Designing a minibinder for a Bacillota adhesin domain-containing protein

The target, an adhesin domain-containing protein from Bacillota (possibly just one domain of it): MESAQPEETVDGLKITAEGVPVEVRFASDGQYRCEYDKNEYAVTTTTNGSTFEIKVTDSKPETNNEDNVIVYIPDQSYGLITGVSEGSSLILPAINANITVTSNASSVMASLPSDYNKTLNYTGNTSSCSLSMGGVHDFAVNAKISTSSVSVPSSWPAYDMLSTSYDYTSGNGTAKINIDVTSSSFVFSDE

The starting minibinder: RKLLKKDEQYIYNPDKGLYIYFYFYEFEDDDGDLYKGQELEIYDEDGDELLFSSYASKKIKKR

This is the structural model for those sequences.
Amino acid sequence: MESAQPEETVDGLKITAEGVPVEVRFASDGQYRCEYDKNEYAVTTTTNGSTFEIKVTDSKPETNNEDNVIVYIPDQSYGLITGVSEGSSLILPAINANITVTSNASSVMASLPSDYNKTLNYTGNTSSCSLSMGGVHDFAVNAKISTSSVSVPSSWPAYDMLSTSYDYTSGNGTAKINIDVTSSSFVFSDE
Amino acid sequence: RKLLKKDEQYIYNPDKGLYIYFYFYEFEDDDGDLYKGQELEIYDEDGDELLFSSYASKKIKKR
Repeated sequence: MESAQPEETVDGLKITAEGVPVEVRFASDGQYRCEYDKNEYAVTTTTNGSTFEIKVTDSKPETNNEDNVIVYIPDQSYGLITGVSEGSSLILPAINANITVTSNASSVMASLPSDYNKTLNYTGNTSSCSLSMGGVHDFAVNAKISTSSVSVPSSWPAYDMLSTSYDYTSGNGTAKINIDVTSSSFVFSDE
Repeated sequence: RKLLKKDEQYIYNPDKGLYIYFYFYEFEDDDGDLYKGQELEIYDEDGDELLFSSYASKKIKKR
């Protein structure tokens, strides 16, 4: 377990996974911590303005390692959480923040809390992503789709597999969910 | 582990010459905890050689 704290108060996070399976969890002790095998992985942190940046990379790619890196973050309000996953996997917890995820050759799992009222932007290339809507009923989904599969819950209007877009507004469209996928699969679930 | 549901799909990307397979599944561990899993597999242009794979799973609710 390694610990590094931001040099200043932050309201933004950037988490980068490069060649490493990363799971983000809330820390009950209000600390930033990483659980990882330091013989296998490297973790660097930087405070850039009000953003705490955490980068996880594979330091010994020839070594077989089964363990995920677990990044613990305080359970607090965040303005923006940025996730970058390249040749990796990234699991995000349910958090009511603006979220931006860029995914290349990666598997991403994300969840929304039931009171989500922010904006989530996902850009995927050659990637797999699932998003649990967490019982959110007041949202607008806008998807740009190129050579990709998008699956929506049966309670939503059906996605036409020949379309390059999908748009659906529920309630007042308060939460914004914007998806841009290429050679990818994206799955929305009601849970 | 008990597999409860499995869905699969593939895409051919002619610009990159790649076959891309997507798997989504639900399973139950020995304690009755439920999980959702997803997997990505990338194959070469002939569809014969696995070039890369990525896997993620997350615990969901108990039944």

All structures and binding changes here are computed predictions, not measurements.

1. The substitution is F to K at position 52, and this variant is predicted to bind tighter than the start. In the binder's fourth strand, F52 rests against target G87 and A105. K52 instead makes a salt bridge to target D58 and a hydrogen bond to the P61 backbone, so a flexible, charged side chain may suit these polar surroundings better. This becomes the working design.

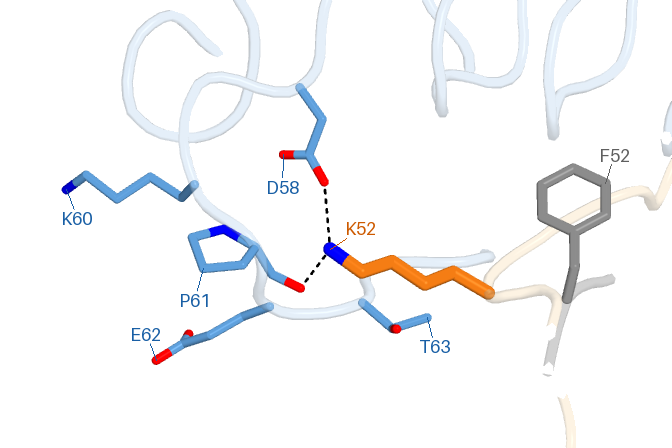
F to K at position 52 near target D58 and P61, with the old binder overlaid on the new pose, the old side chain gray, the new one orange and target residues blue. These views use one predicted model apiece and draw its polar contacts as dashes; some don't hold up in repeat predictions, and the text doesn't count them.

2. Should the binder carry N to D at position 13, G to A at 37 and S to K at 57, its predicted affinity holds steady. D13 keeps the hydrogen bond N13 makes to target S183. A37 only grazes target M109, and K57, like the serine before it, merely brushes the surface. None is kept.

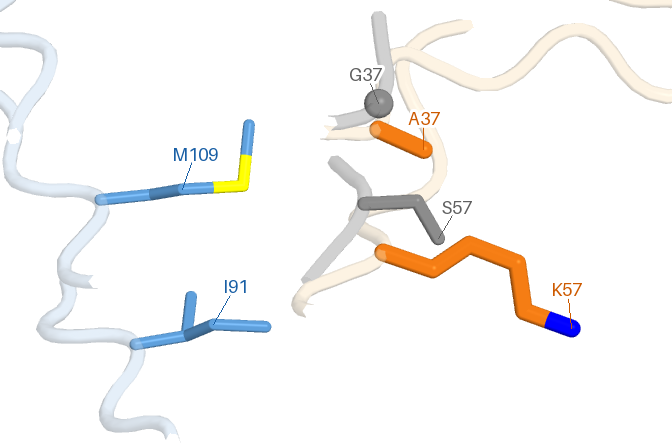
S to K at position 57 and G to A at 37, with target I91 and M109.

3. With Q to H at position 9, N to D at 13 and S to V at 54, the modelled binder grips better. H9 keeps a hydrogen bond to target S185 and trades the one to S149 for packing, while D13 still bonds to S183. Position 54 swaps a backbone hydrogen bond to target S107 for valine packing against S88, S106 and S107. Valine suits strands and may fit this patch well, though credit can't be divided. All three join the working design.

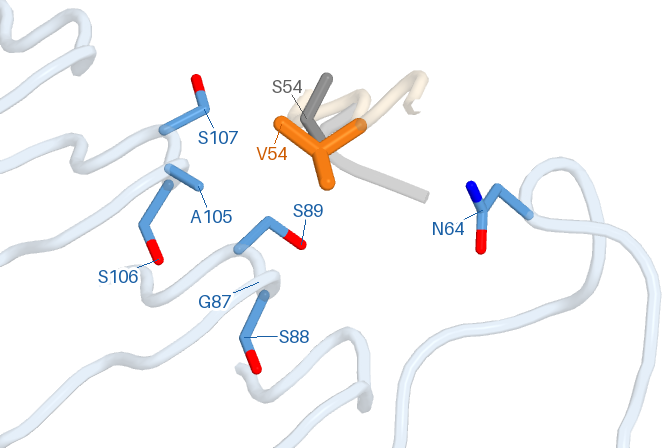
S to V at position 54, with target S88, S106 and S107.

4. This variant has I to L at position 11, A to K at 56 and S to V at 57, and it is expected to bind weaker than the working design. L11 loses isoleucine's contact with target T147. K56 adds a hydrogen bond to target N68 but puts a long, charged side chain against I91 and M109, where alanine may fit more comfortably. Position 57 stays marginal. The set is dropped.

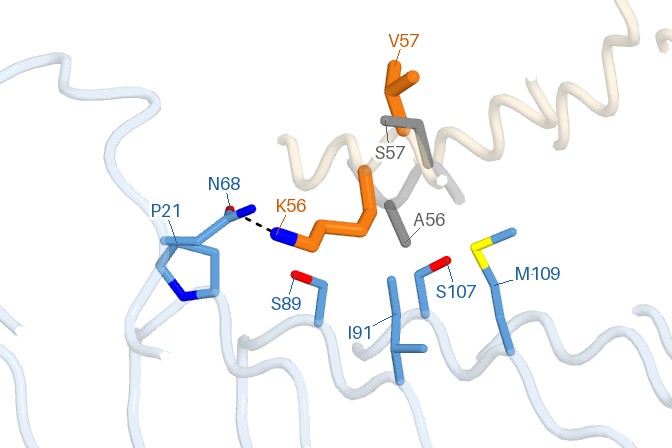
A to K at position 56 and S to V at 57, with target N68, I91 and M109.

5. Give the binder I to Y at position 20 and its computed affinity falls. Both side chains reach from the second strand to target T126 and S183, but with tyrosine, binder D13 loses S183 and binder I42 loses target A105. The larger ring probably disturbs its neighbours. I20 stays.

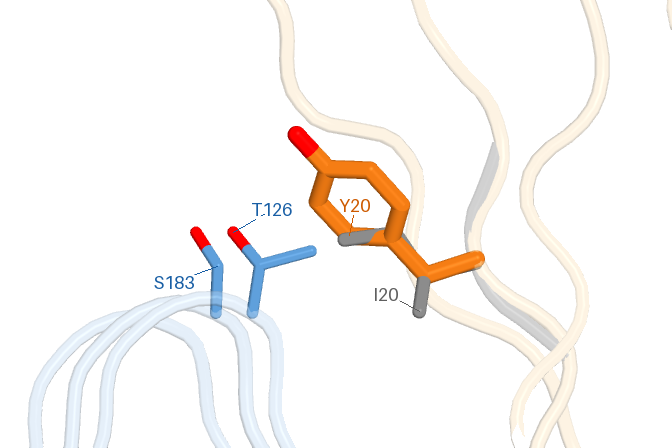
I to Y at position 20, with target T126 and S183.

6. With K to L at position 16, F to W at 22 and F to L at 24, the predicted grip is far worse. L16, in a loop, cannot make lysine's hydrogen bond to target N125. L24 keeps target V187 but loses S185, and binder H9 loses its contacts. W22 touches more of the target than F22 and bonds to the S127 backbone, so extra contact at one position is no guarantee. All are dropped.

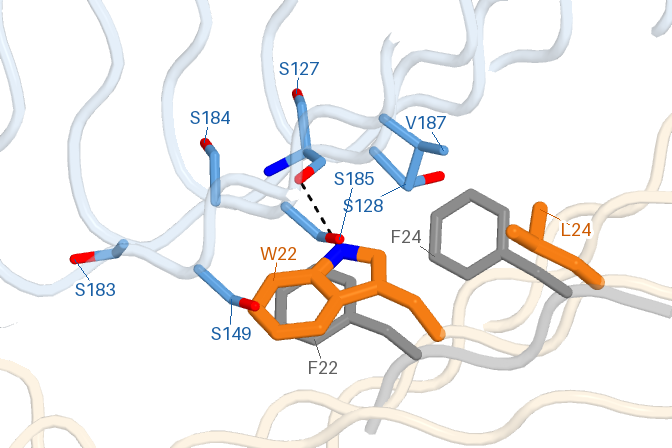
F to W at position 22 and F to L at 24, with target S127, S128, S185 and V187.

7. Next is K to E at position 6, where variant and working design are predicted to bind about the same. Neither side chain makes lasting contact with the target, which likely explains why reversing the charge matters so little. K6 stays.

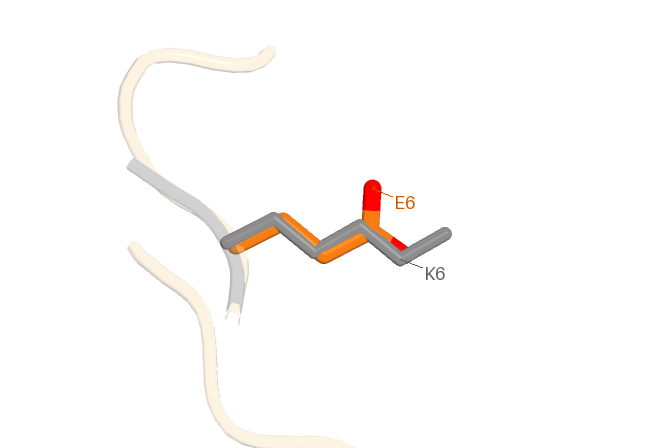
K to E at position 6, with no target residue near enough to draw.

8. Should the binder carry K to S at position 16, F to V at 22 and E to Q at 26, its expected affinity falls. Q26 removes a negative charge near target E191, normally a welcome change. But S16 loses the bond to target N125, the smaller V22 no longer reaches S184, and binder K58 lets go of M109 and S111. These losses plausibly outweigh any relief, and the working design stands.

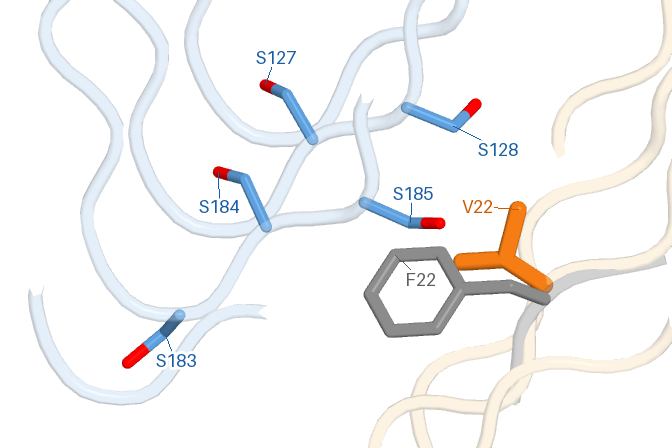
F to V at position 22, with target S128, S184 and S185.

9. With G to A at position 37 alone, the modelled grip is about the same. Neither residue holds a contact with the target from this spot in the third strand. The substitution is not adopted here.

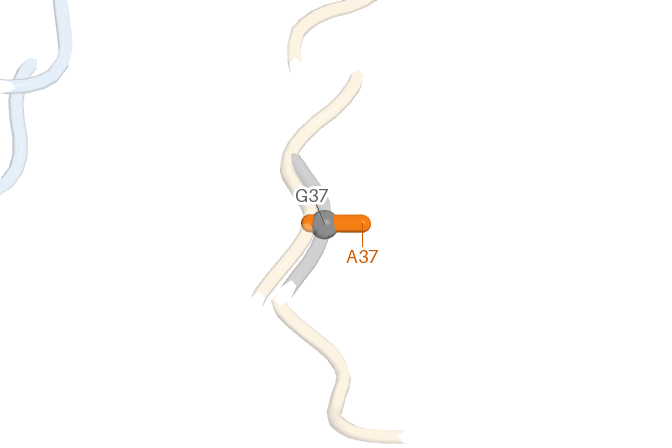
G to A at position 37, with no target residue near enough to draw.

10. This variant combines I to S at position 11, I to V at 20 and S to D at 53, and it is predicted to bind far weaker. S11 bonds to the target's T147 backbone but gives up isoleucine's packing against T147, S148 and S183. V20 keeps T126 and also loses S183, while D53 lacks the backbone hydrogen bond S53 makes to target N64. Shrinking both isoleucines probably leaves the area around S183 underfilled. None is kept.

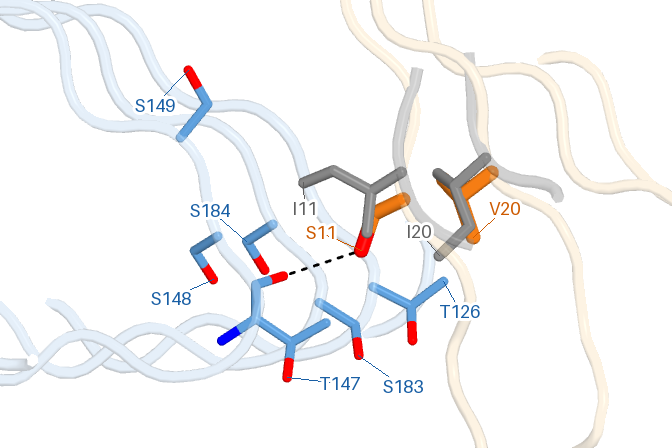
I to S at position 11 and I to V at 20, with target T126, T147, S148 and S183.

11. Give the binder L to I at positions 3 and 18 plus G to A at 37, and its computed affinity rises. Previously untouching, I18 now brushes target T126 and A37 brushes M109, while I3 stays clear of the target. Binder F24 gains target S128 and K36 gains M109, though H9 loses S149 and K58 loses S111. The contacts don't clearly explain the result. Isoleucine's preference for strands may help, since A37 alone changes little. This is the new working design.

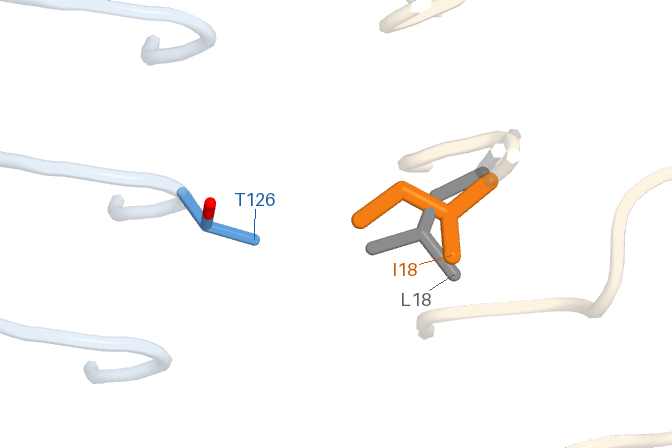
L to I at position 18, with target T126.

12. With D to N at position 46, the predicted grip is about the same. This loop position has no lasting target contact with or without its charge. D46 stays.

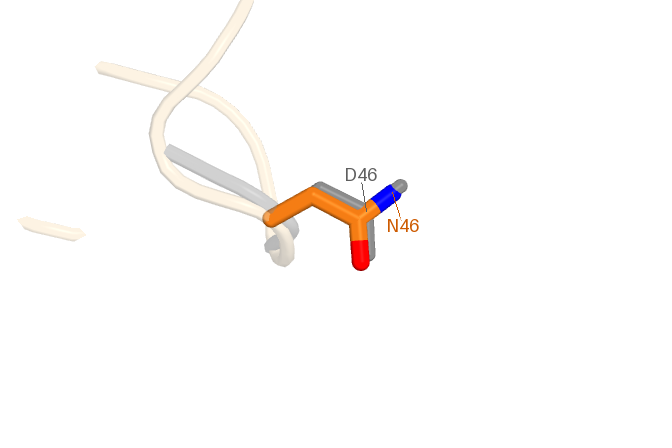
D to N at position 46, with no target residue near enough to draw.

13. Here the substitutions are S to Q at position 53, V to Q at 54 and K to W at 58, and the variant is expected to bind far weaker. Position 53 makes no lasting contact either way. Q54 bonds to the backbone of target G87 and S88 but abandons S106 and S107, and W58 meets M109 instead of I91. Binder F24 and K36 lose contacts too, suggesting the larger side chains unsettle the wider interface. The set is dropped.

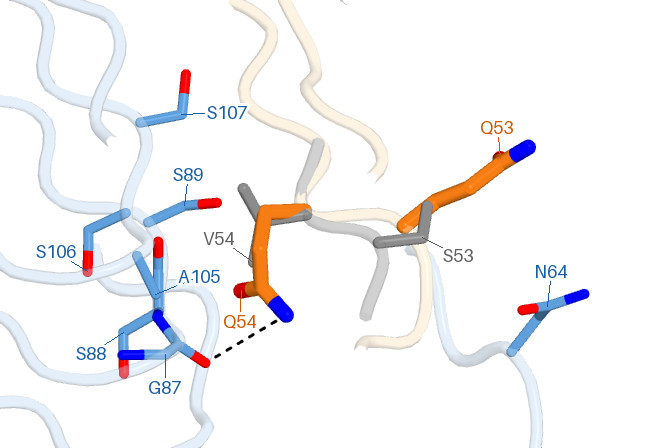
V to Q at position 54 and S to Q at 53, with target G87, S88, S106 and S107.

14. Should the binder carry D to E at position 7, E to K at 39 and K to E at 58, its predicted affinity falls. E7 gains a hydrogen bond to target S151, K39 loses a faint contact with S128, and binder H9 loses its bond to S185. E58 still touches target I91 but brings a negative charge close to E23, so repulsion is a plausible contributor. None is kept.

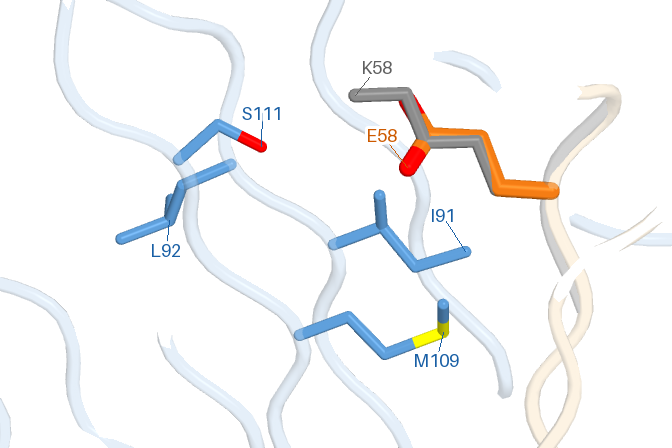
K to E at position 58, with target I91, M109 and S111.

15. With F to I at position 22, the modelled binder grips worse. I22 keeps target S128, S184 and S185 but loses S127, and binder I11 shifts from S148 to S184. The flat ring probably covers this serine-rich surface better than a branched side chain. F22 stays.

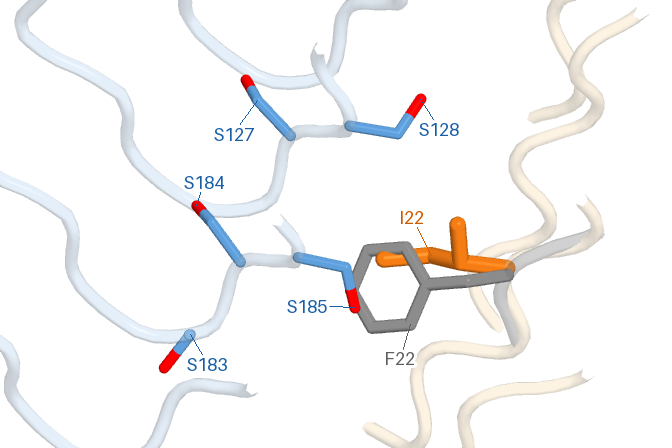
F to I at position 22, with target S127, S128, S184 and S185.

The best design is variant 11, which also carries the substitutions from variants 1 and 3. It has a confidently modelled interface and is predicted to bind far better than the start.

Its sequence: RKILKKDEHYIYDPDKGIYIYFYFYEFEDDDGDLYKAQELEIYDEDGDELLKSVYASKKIKKR

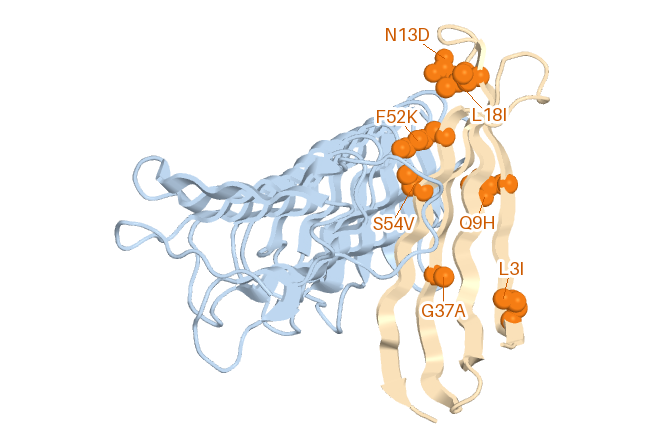
The final complex, with the target pale blue, the binder pale orange and side chains that differ from the start as orange spheres.

Against this target, the predictions favor covering the serine- and threonine-rich surface with well-sized nonpolar side chains. The clearest cases are binder I20 over target T126 and S183, and binder F22 over S127, S128, S184 and S185, since replacing either alone lowers predicted affinity. Binder I11, F24, V54 and a small A56 also look worth keeping, though that evidence comes from combined substitutions. Binder L40 and I42 add packing near target A105 but are untested.

Polar groups complete the modelled interface: binder H9 bonds to target S185, D13 to S183, K16 to N125, K36 and Q38 to S130, and the Y55 backbone to S89. Lysine is favored over phenylalanine at binder position 52, although in the final model it meets target G87 rather than D58, so the early salt bridge may not be the reason.

The predictions lean against tyrosine at binder position 20 and smaller aliphatic residues at 22. More tentatively, they disfavor shrinking 11 or 20, enlarging 54 or 56, replacing K16, and placing an acid at 58 near target E23. Binder positions 6 and 46 appear to tolerate a change of charge.